# Minibinder variants against a DUF427 protein

The target is a DUF427 domain-containing protein from Rhodococcus.

Target sequence: MQVSIAGAVVAETRKPVLLFETRLPVRYYLPSADVDFSVLEETDLHTSCPYKGTARYWSFTGPPRAENLAWSYPDPLPAVAPIAGHIAFYDEKVDLVVDGVPVPRPGG

Starting binder sequence: GLSLLEKVKAYKKMFQKQLKKVEGLEGEKEEIRKESLRNKIDIAERMIAFLEEYGAKPDMLFIMHVFTAFIAEMYYFSN

A model of the two together, with the target as the first chain:
């Protein structure tokens, strides 16, 4: 699985965790070791989920810059433990490819 | 053993059978149960669609996280 932004590859993994949630789009959680943090900047944004814990956020530094497009839950509840320290991206802000096949963006 | 796709299809069938057994029941708890089963079926269908299009690659982990009212349920699937 490969994630790119404006033609720049920002992550690539063989070990994604796919999270299917009620009334939410599928999210792809990638191991942090497979993410290029040299093109990401951590921000002040934090959000909380009763099941996933508190999320930390990153922006893509550019070009073009994309604010708060990636997040991670460093300490989730045990039931979702596999997403711990994994990075997810808003599908609508990235180009996602699974085994050479593009995944269509939800809602453009 | 069953493939990942066959496992998810089996879970979908199980939820559909359970929904049929309770479909005519009324009450607050019964409506929550029916909505929970509908949510499980919906997520199973979305996972089946993904698996039919892209397949299950080695080392992929699939999590079904079902919310209904204040109840959350988790199911893990891997090949």
């Amino acid at each position: 699985m490969q994630v790119s932004i404006a033609g720049a590859v920002v992550a690539e993994t063989r070990k994604p965790v796919l999270l299917f949630e009620t009334r939410l789009p599928v999210r792809y959680y990638l191991p942090s070791a497979d993410v290029d943090f040299s093109v990401l900047e951590e921000t002040d944004l934090h959000t909380s989920c009763p099941y996933k814990g508190t999320a930390r956020y990153w922006s893509f530094t550019g070009p073009p810059r994309a604010e708060n497009l990636a997040w991670s839950y460093p300490d989730p509840l045990p039931a979702v433990a596999p997403i711990a320290g994994h990075i997810a991206f808003y599908d609508e802000k990235v180009d996602l490819v699974v085994d050479g096949v593009p995944v269509p963006r939800p809602g453009g | 053993g069953l493939s990942l796709l066959e496992k998810v299809k089996a879970y979908k069938k199980m939820f559909q059978k359970q929904l049929k057994k309770v479909e005519g029941l009324e009450g607050e708890k019964e409506e929550i149960r029916k909505e929970s089963l509908r949510n499980k079926i919906d997520i199973a269908e979305r996972m089946i669609a993904f698996l039919e299009e892209y397949g299950a690659k080695p080392d992929m982990l699939f999590i079904m996280h079902v919310f209904t009212a204040f109840i959350a349920e988790m199911y893990y699937f891997s090949n």

All structures, and the rankings drawn from them, are computed rather than measured.

Round 1. Met74→Thr changes a residue in the binder's second strand that touches target Ala79 and Val80. The variant ranks far higher than the starting design and becomes the reference, the design that further edits build on and are compared with. Thr74 keeps only the Ala79 contact, while binder His65 now reaches Val80. A short, β-branched side chain may suit the strand and leave room for the histidine.

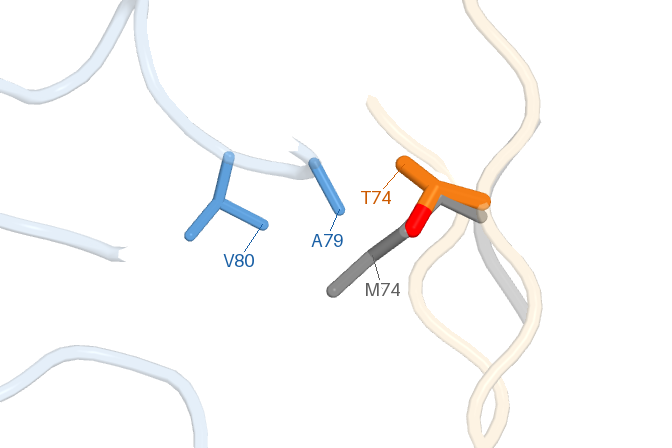
Met74→Thr, with the old side chain in gray, the new one in orange, and target Ala79 and Val80 in blue. Each close-up shows one of several predicted models, with close polar atoms joined by dashes; some don't hold up in repeat predictions, and the text doesn't count them.

Round 2. Ile63→Ser alters the binder's first strand, where isoleucine lies against target Val17, Leu19 and Pro82 and pairs its backbone with Leu18 and Phe20. The result ranks far lower. Serine keeps the backbone hydrogen bonds and the Leu19 contact but loses Val17 and Pro82. Strand pairing apparently needs the support of a side chain that covers this hydrophobic patch.

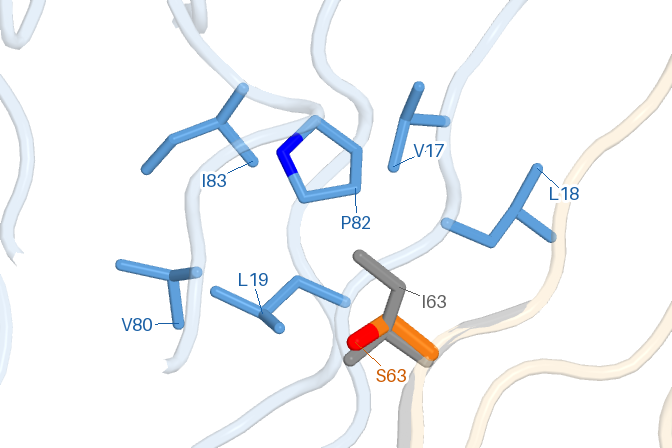
Ile63→Ser beside target Val17, Leu19 and Pro82.

Round 3. Tyr76→His replaces a second-strand ring that rests on target Pro82 and hydrogen-bonds to the backbone of Ala79. This design ranks lower. Histidine still meets Pro82 but loses the hydrogen bond, probably because it cannot reach as far as the tyrosine hydroxyl.

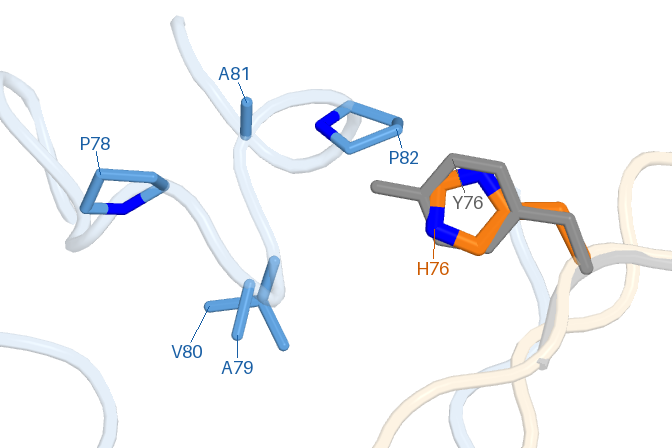
Tyr76→His near target Ala79 and Pro82.

Round 4. Lys57→Glu reverses the charge of a binder loop residue that forms a salt bridge with target Asp99. It ranks higher and is carried forward. Glu57 hydrogen-bonds to the backbone of target Met1 and Asp99 and touches Pro16, while binder Met60 gains contact with target Leu18. The loop may settle better without lysine, even with two negative charges now close together.

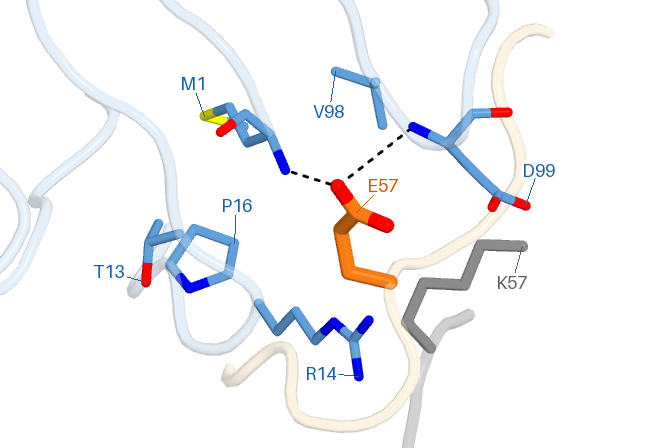
Lys57→Glu among target Met1, Pro16 and Asp99.

Round 5. Arg46→Glu falls in the binder's second helix, where arginine leans on target Phe20 and hydrogen-bonds to the backbone of Glu21 and Leu24. The ranking hardly moves, and the reference stands. Glutamate retains only the Phe20 contact, suggesting that those hydrogen bonds add little.

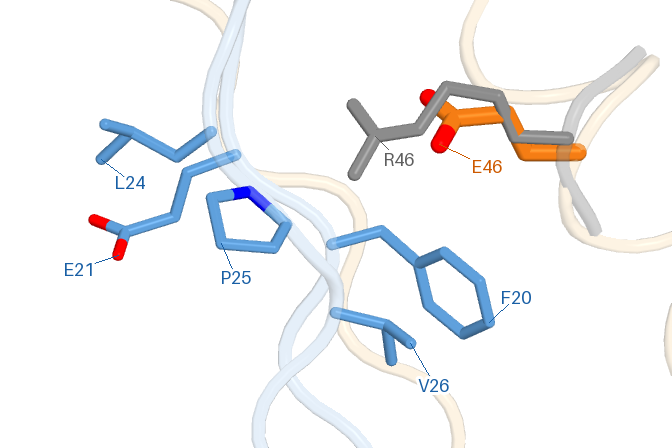
Arg46→Glu with target Phe20, Glu21 and Leu24.

Round 6. Glu57→Asp shortens the loop side chain that meets target Met1, Pro16 and Asp99. The variant ranks about level with the reference and is not kept. Aspartate trades those contacts for one with target Arg14, so the gain in round 4 may owe more to removing lysine than to glutamate's hydrogen bonds.

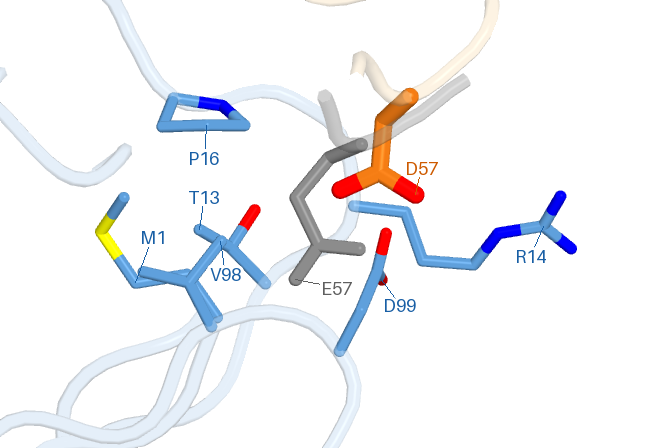
Glu57→Asp near target Met1, Arg14 and Asp99.

Round 7. Asp59→Leu puts a hydrophobic residue at a loop position touching target Lys15. It ranks far lower. Leucine contacts target Arg14 and Lys15, but binder Glu57 loses its hydrogen bond to target Met1, and binder Tyr54 and Met60 lose target Val103 and Leu18, respectively. An acidic residue probably suits these basic neighbours better and helps position the loop.

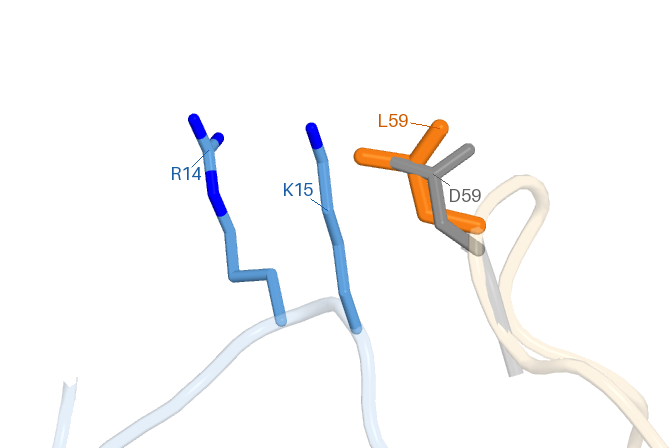
Asp59→Leu beside target Arg14 and Lys15.

Round 8. Glu57→Asp is paired with Met64→Arg. Binder Glu57 contacts target Met1, Pro16 and Asp99, while Met64, in the binder's first strand, only grazes target Phe20. Together the edits rank lower. Asp57 sits near the like charge of Asp99 without the hydrogen bonds, and Arg64 remains peripheral. Since Asp57 alone was neutral, the arginine or the combination is the likely cause, though the contacts do not show why.

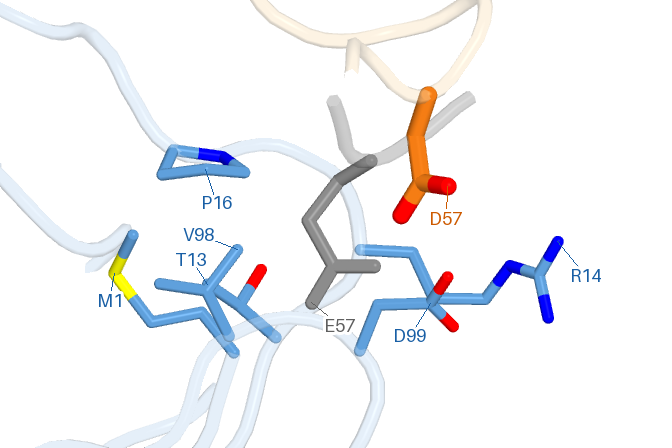
Glu57→Asp with target Met1, Pro16 and Asp99.

Round 9. Tyr54→Asn removes a second-helix ring lying against target Val98, Val103 and Pro104. The rank is essentially unchanged, and tyrosine stays. Asparagine only skims this stretch, but binder Phe50 picks up Val103, which may offset the loss.

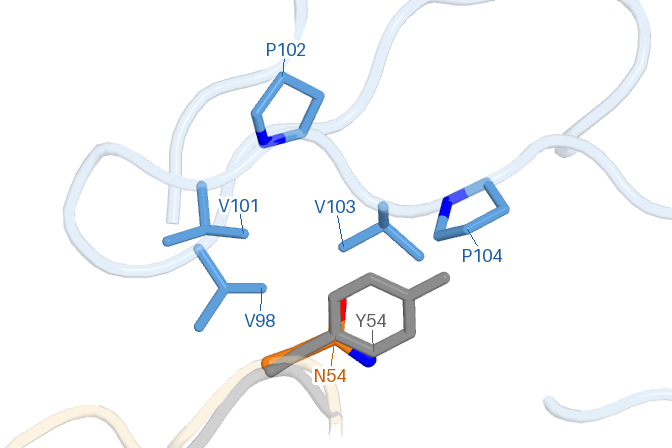
Tyr54→Asn alongside target Val98, Val103 and Pro104.

Round 10. His65→Asn changes a first-strand residue that pairs its backbone with target Phe20 and Thr22, hydrogen-bonds to Glu21 and touches Tyr51 and Val80. It ranks about the same and is not adopted. Asparagine loses Tyr51 and Val80 but preserves the hydrogen bonds, which seem sufficient here.

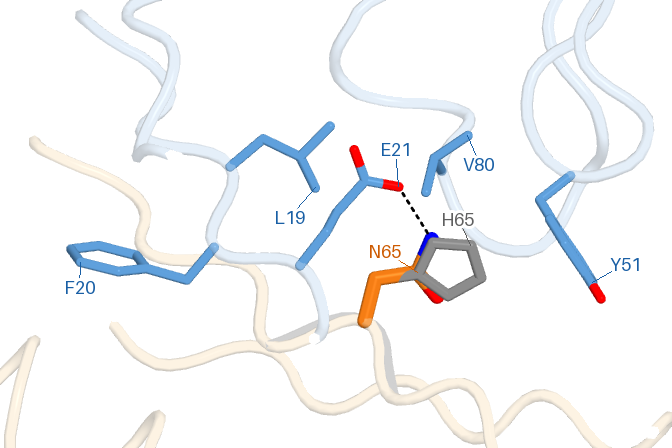
His65→Asn near target Glu21, Tyr51 and Val80.

Round 11. Glu57→Thr takes the charge off the loop residue bonded to the backbone of target Met1 and Asp99. The ranking holds steady, as does the reference. Threonine merely brushes target Arg14, again suggesting that glutamate's contacts are dispensable, perhaps because repulsion from Asp99 cancels their benefit.

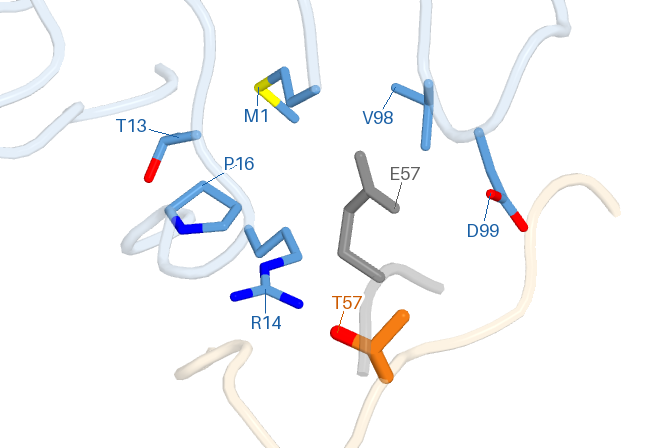
Glu57→Thr with target Met1, Arg14 and Asp99.

Round 12. Glu57→Tyr comes with Phe62→Leu. The glutamate meets target Met1, Pro16 and Asp99, and the first-strand phenylalanine covers target Leu18 and Phe20. The pair ranks higher and becomes the reference. Tyr57 keeps glutamate's hydrogen bonds and contacts, adds target Arg14 and Val98, and carries no charge to repel Asp99. Leu62 touches only Leu18. Tyrosine's broader fit is a plausible reason, but neither edit is tested alone.

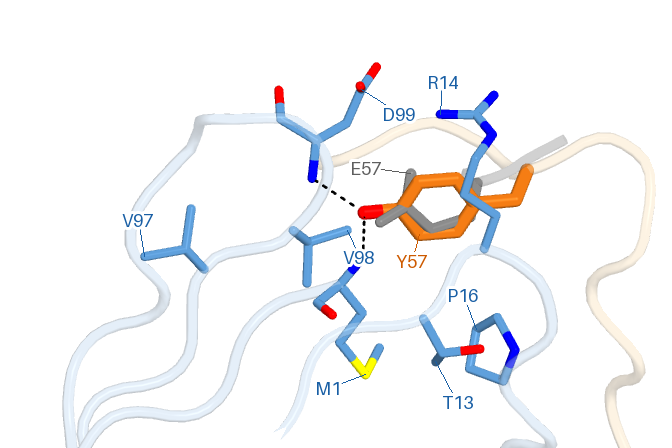
Glu57→Tyr among target Met1, Arg14, Pro16, Val98 and Asp99.

Round 13. Ile43→Ala and Ile63→Glu replace a second-helix residue touching target Phe20 and Glu21 and the strand residue covering target Val17, Leu19 and Pro82. This variant ranks far lower. Its placement on the target is too uncertain for contacts to be read. A charge in the hydrophobic patch would probably be costly, in line with round 2, but the effect of Ala43 cannot be separated.

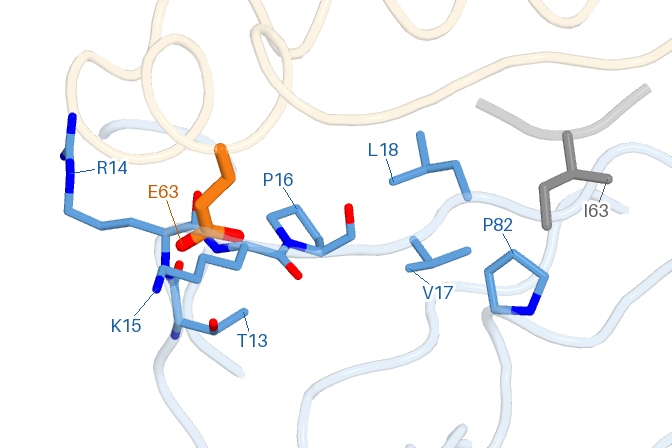
Ile63→Glu near target Val17 and Pro82, with the variant laid onto the reference's pose.

Round 14. His65→Tyr enlarges the strand residue next to target Glu21, Tyr51 and Val80. The two designs rank about equally, so histidine remains. Tyrosine keeps the strand pairing, adds target Leu19 and Ala79, and swaps the Glu21 hydrogen bond for one to the backbone of Tyr51. The gains and the loss may balance.

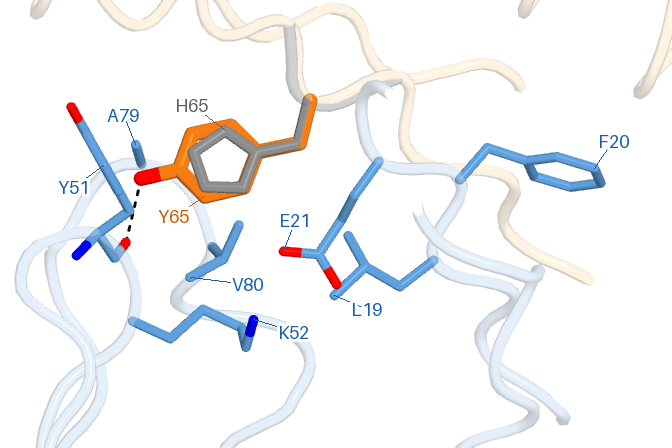
His65→Tyr with target Leu19, Glu21, Tyr51 and Ala79.

Round 15. His65→Asn is tried on the current reference, where histidine still contacts target Glu21, Tyr51 and Val80. Once more the rank is about the same, and the edit is not kept. The strand pairing and Glu21 hydrogen bond persist, supporting the view that a ring is optional here.

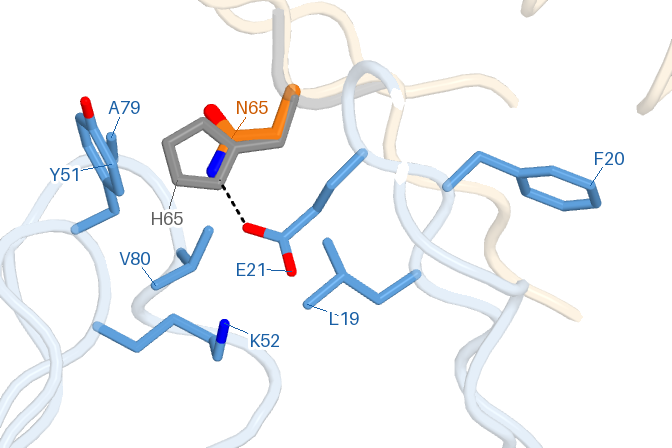
His65→Asn beside target Phe20, Glu21 and Tyr51.

Round 16. Tyr57→Ser and His65→Thr shrink two binder residues. The tyrosine spans target Met1, Arg14, Pro16, Val98 and Asp99, and the histidine meets target Glu21, Tyr51 and Val80. The combination ranks lower. Ser57 reaches only Arg14, hydrogen-bonding to its backbone. Thr65 keeps the strand pairing and Tyr51 but loses Glu21 and Val80. Either set of losses could explain the drop.

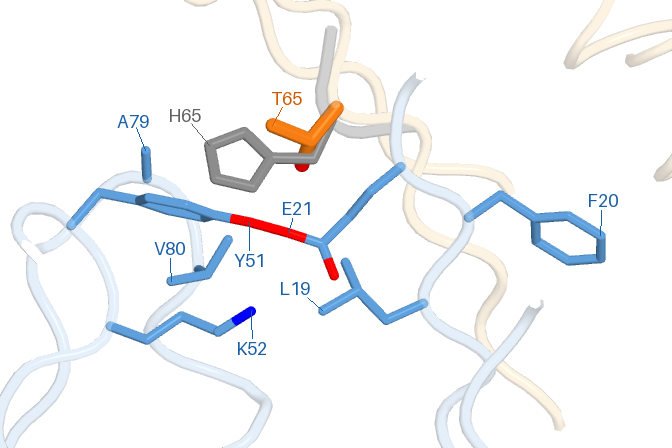
His65→Thr near target Glu21, Tyr51 and Val80.

Round 17. Asp59→Glu and Tyr76→His change the loop residue beside target Lys15 and the ring that meets target Ala79 and Pro82. The variant ranks on a par with the reference, which stays. Glu59 forms a salt bridge with Lys15, while His76 again lacks the hydrogen bond to Ala79. The bridge may repay the cost seen in round 3, although the reference has changed since then.

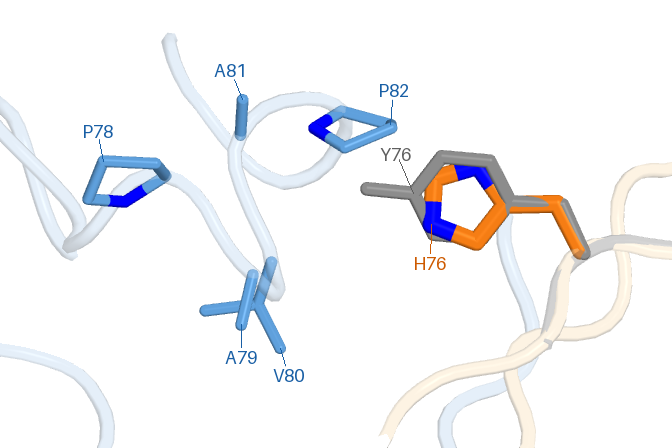
Tyr76→His alongside target Ala79 and Pro82.

The best design overall comes from round 12 and carries Lys57→Tyr, Phe62→Leu and Met74→Thr. It ranks far higher than the start, and its interface is predicted with confidence.

Final binder sequence: GLSLLEKVKAYKKMFQKQLKKVEGLEGEKEEIRKESLRNKIDIAERMIAFLEEYGAYPDMLLIMHVFTAFIAETYYFSN

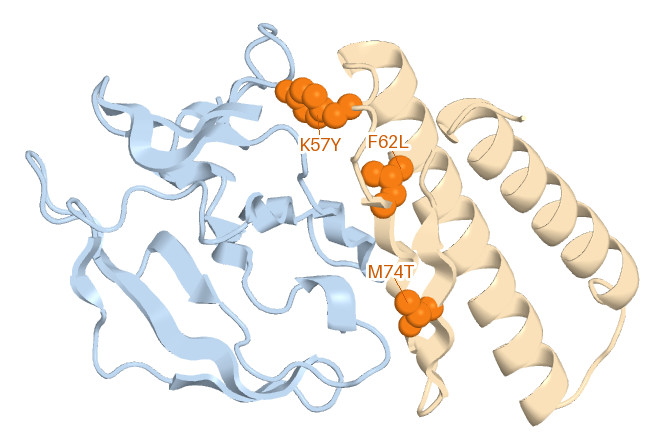
The final complex, with the target in pale blue, the binder in pale orange and the side chains that differ from the start as orange spheres.

The predictions favor a binder strand, running through positions 61 to 67, that pairs with the target backbone from Pro16 to Thr22. Along it, they favor a hydrophobic residue such as isoleucine at position 63, covering target Val17, Leu19 and Pro82. Binder position 65 accepts histidine, asparagine or tyrosine, each of which adds a hydrogen bond beyond the strand pairing. In the second strand, compact Thr74 and hydrogen-bonding Tyr76 suit the surface around target Ala79.

In the binder loop, the predictions favor an acidic residue at 59, facing target Lys15, and tyrosine at 57, tested only together with leucine at 62. The binder's second helix covers target Leu18 and Phe20, and its positions 46 and 54 tolerate the replacements tried. The choices to avoid are serine and probably charged residues at 63, leucine at 59, methionine at 74, lysine at 57, histidine at 76 on its own, and possibly arginine at 64.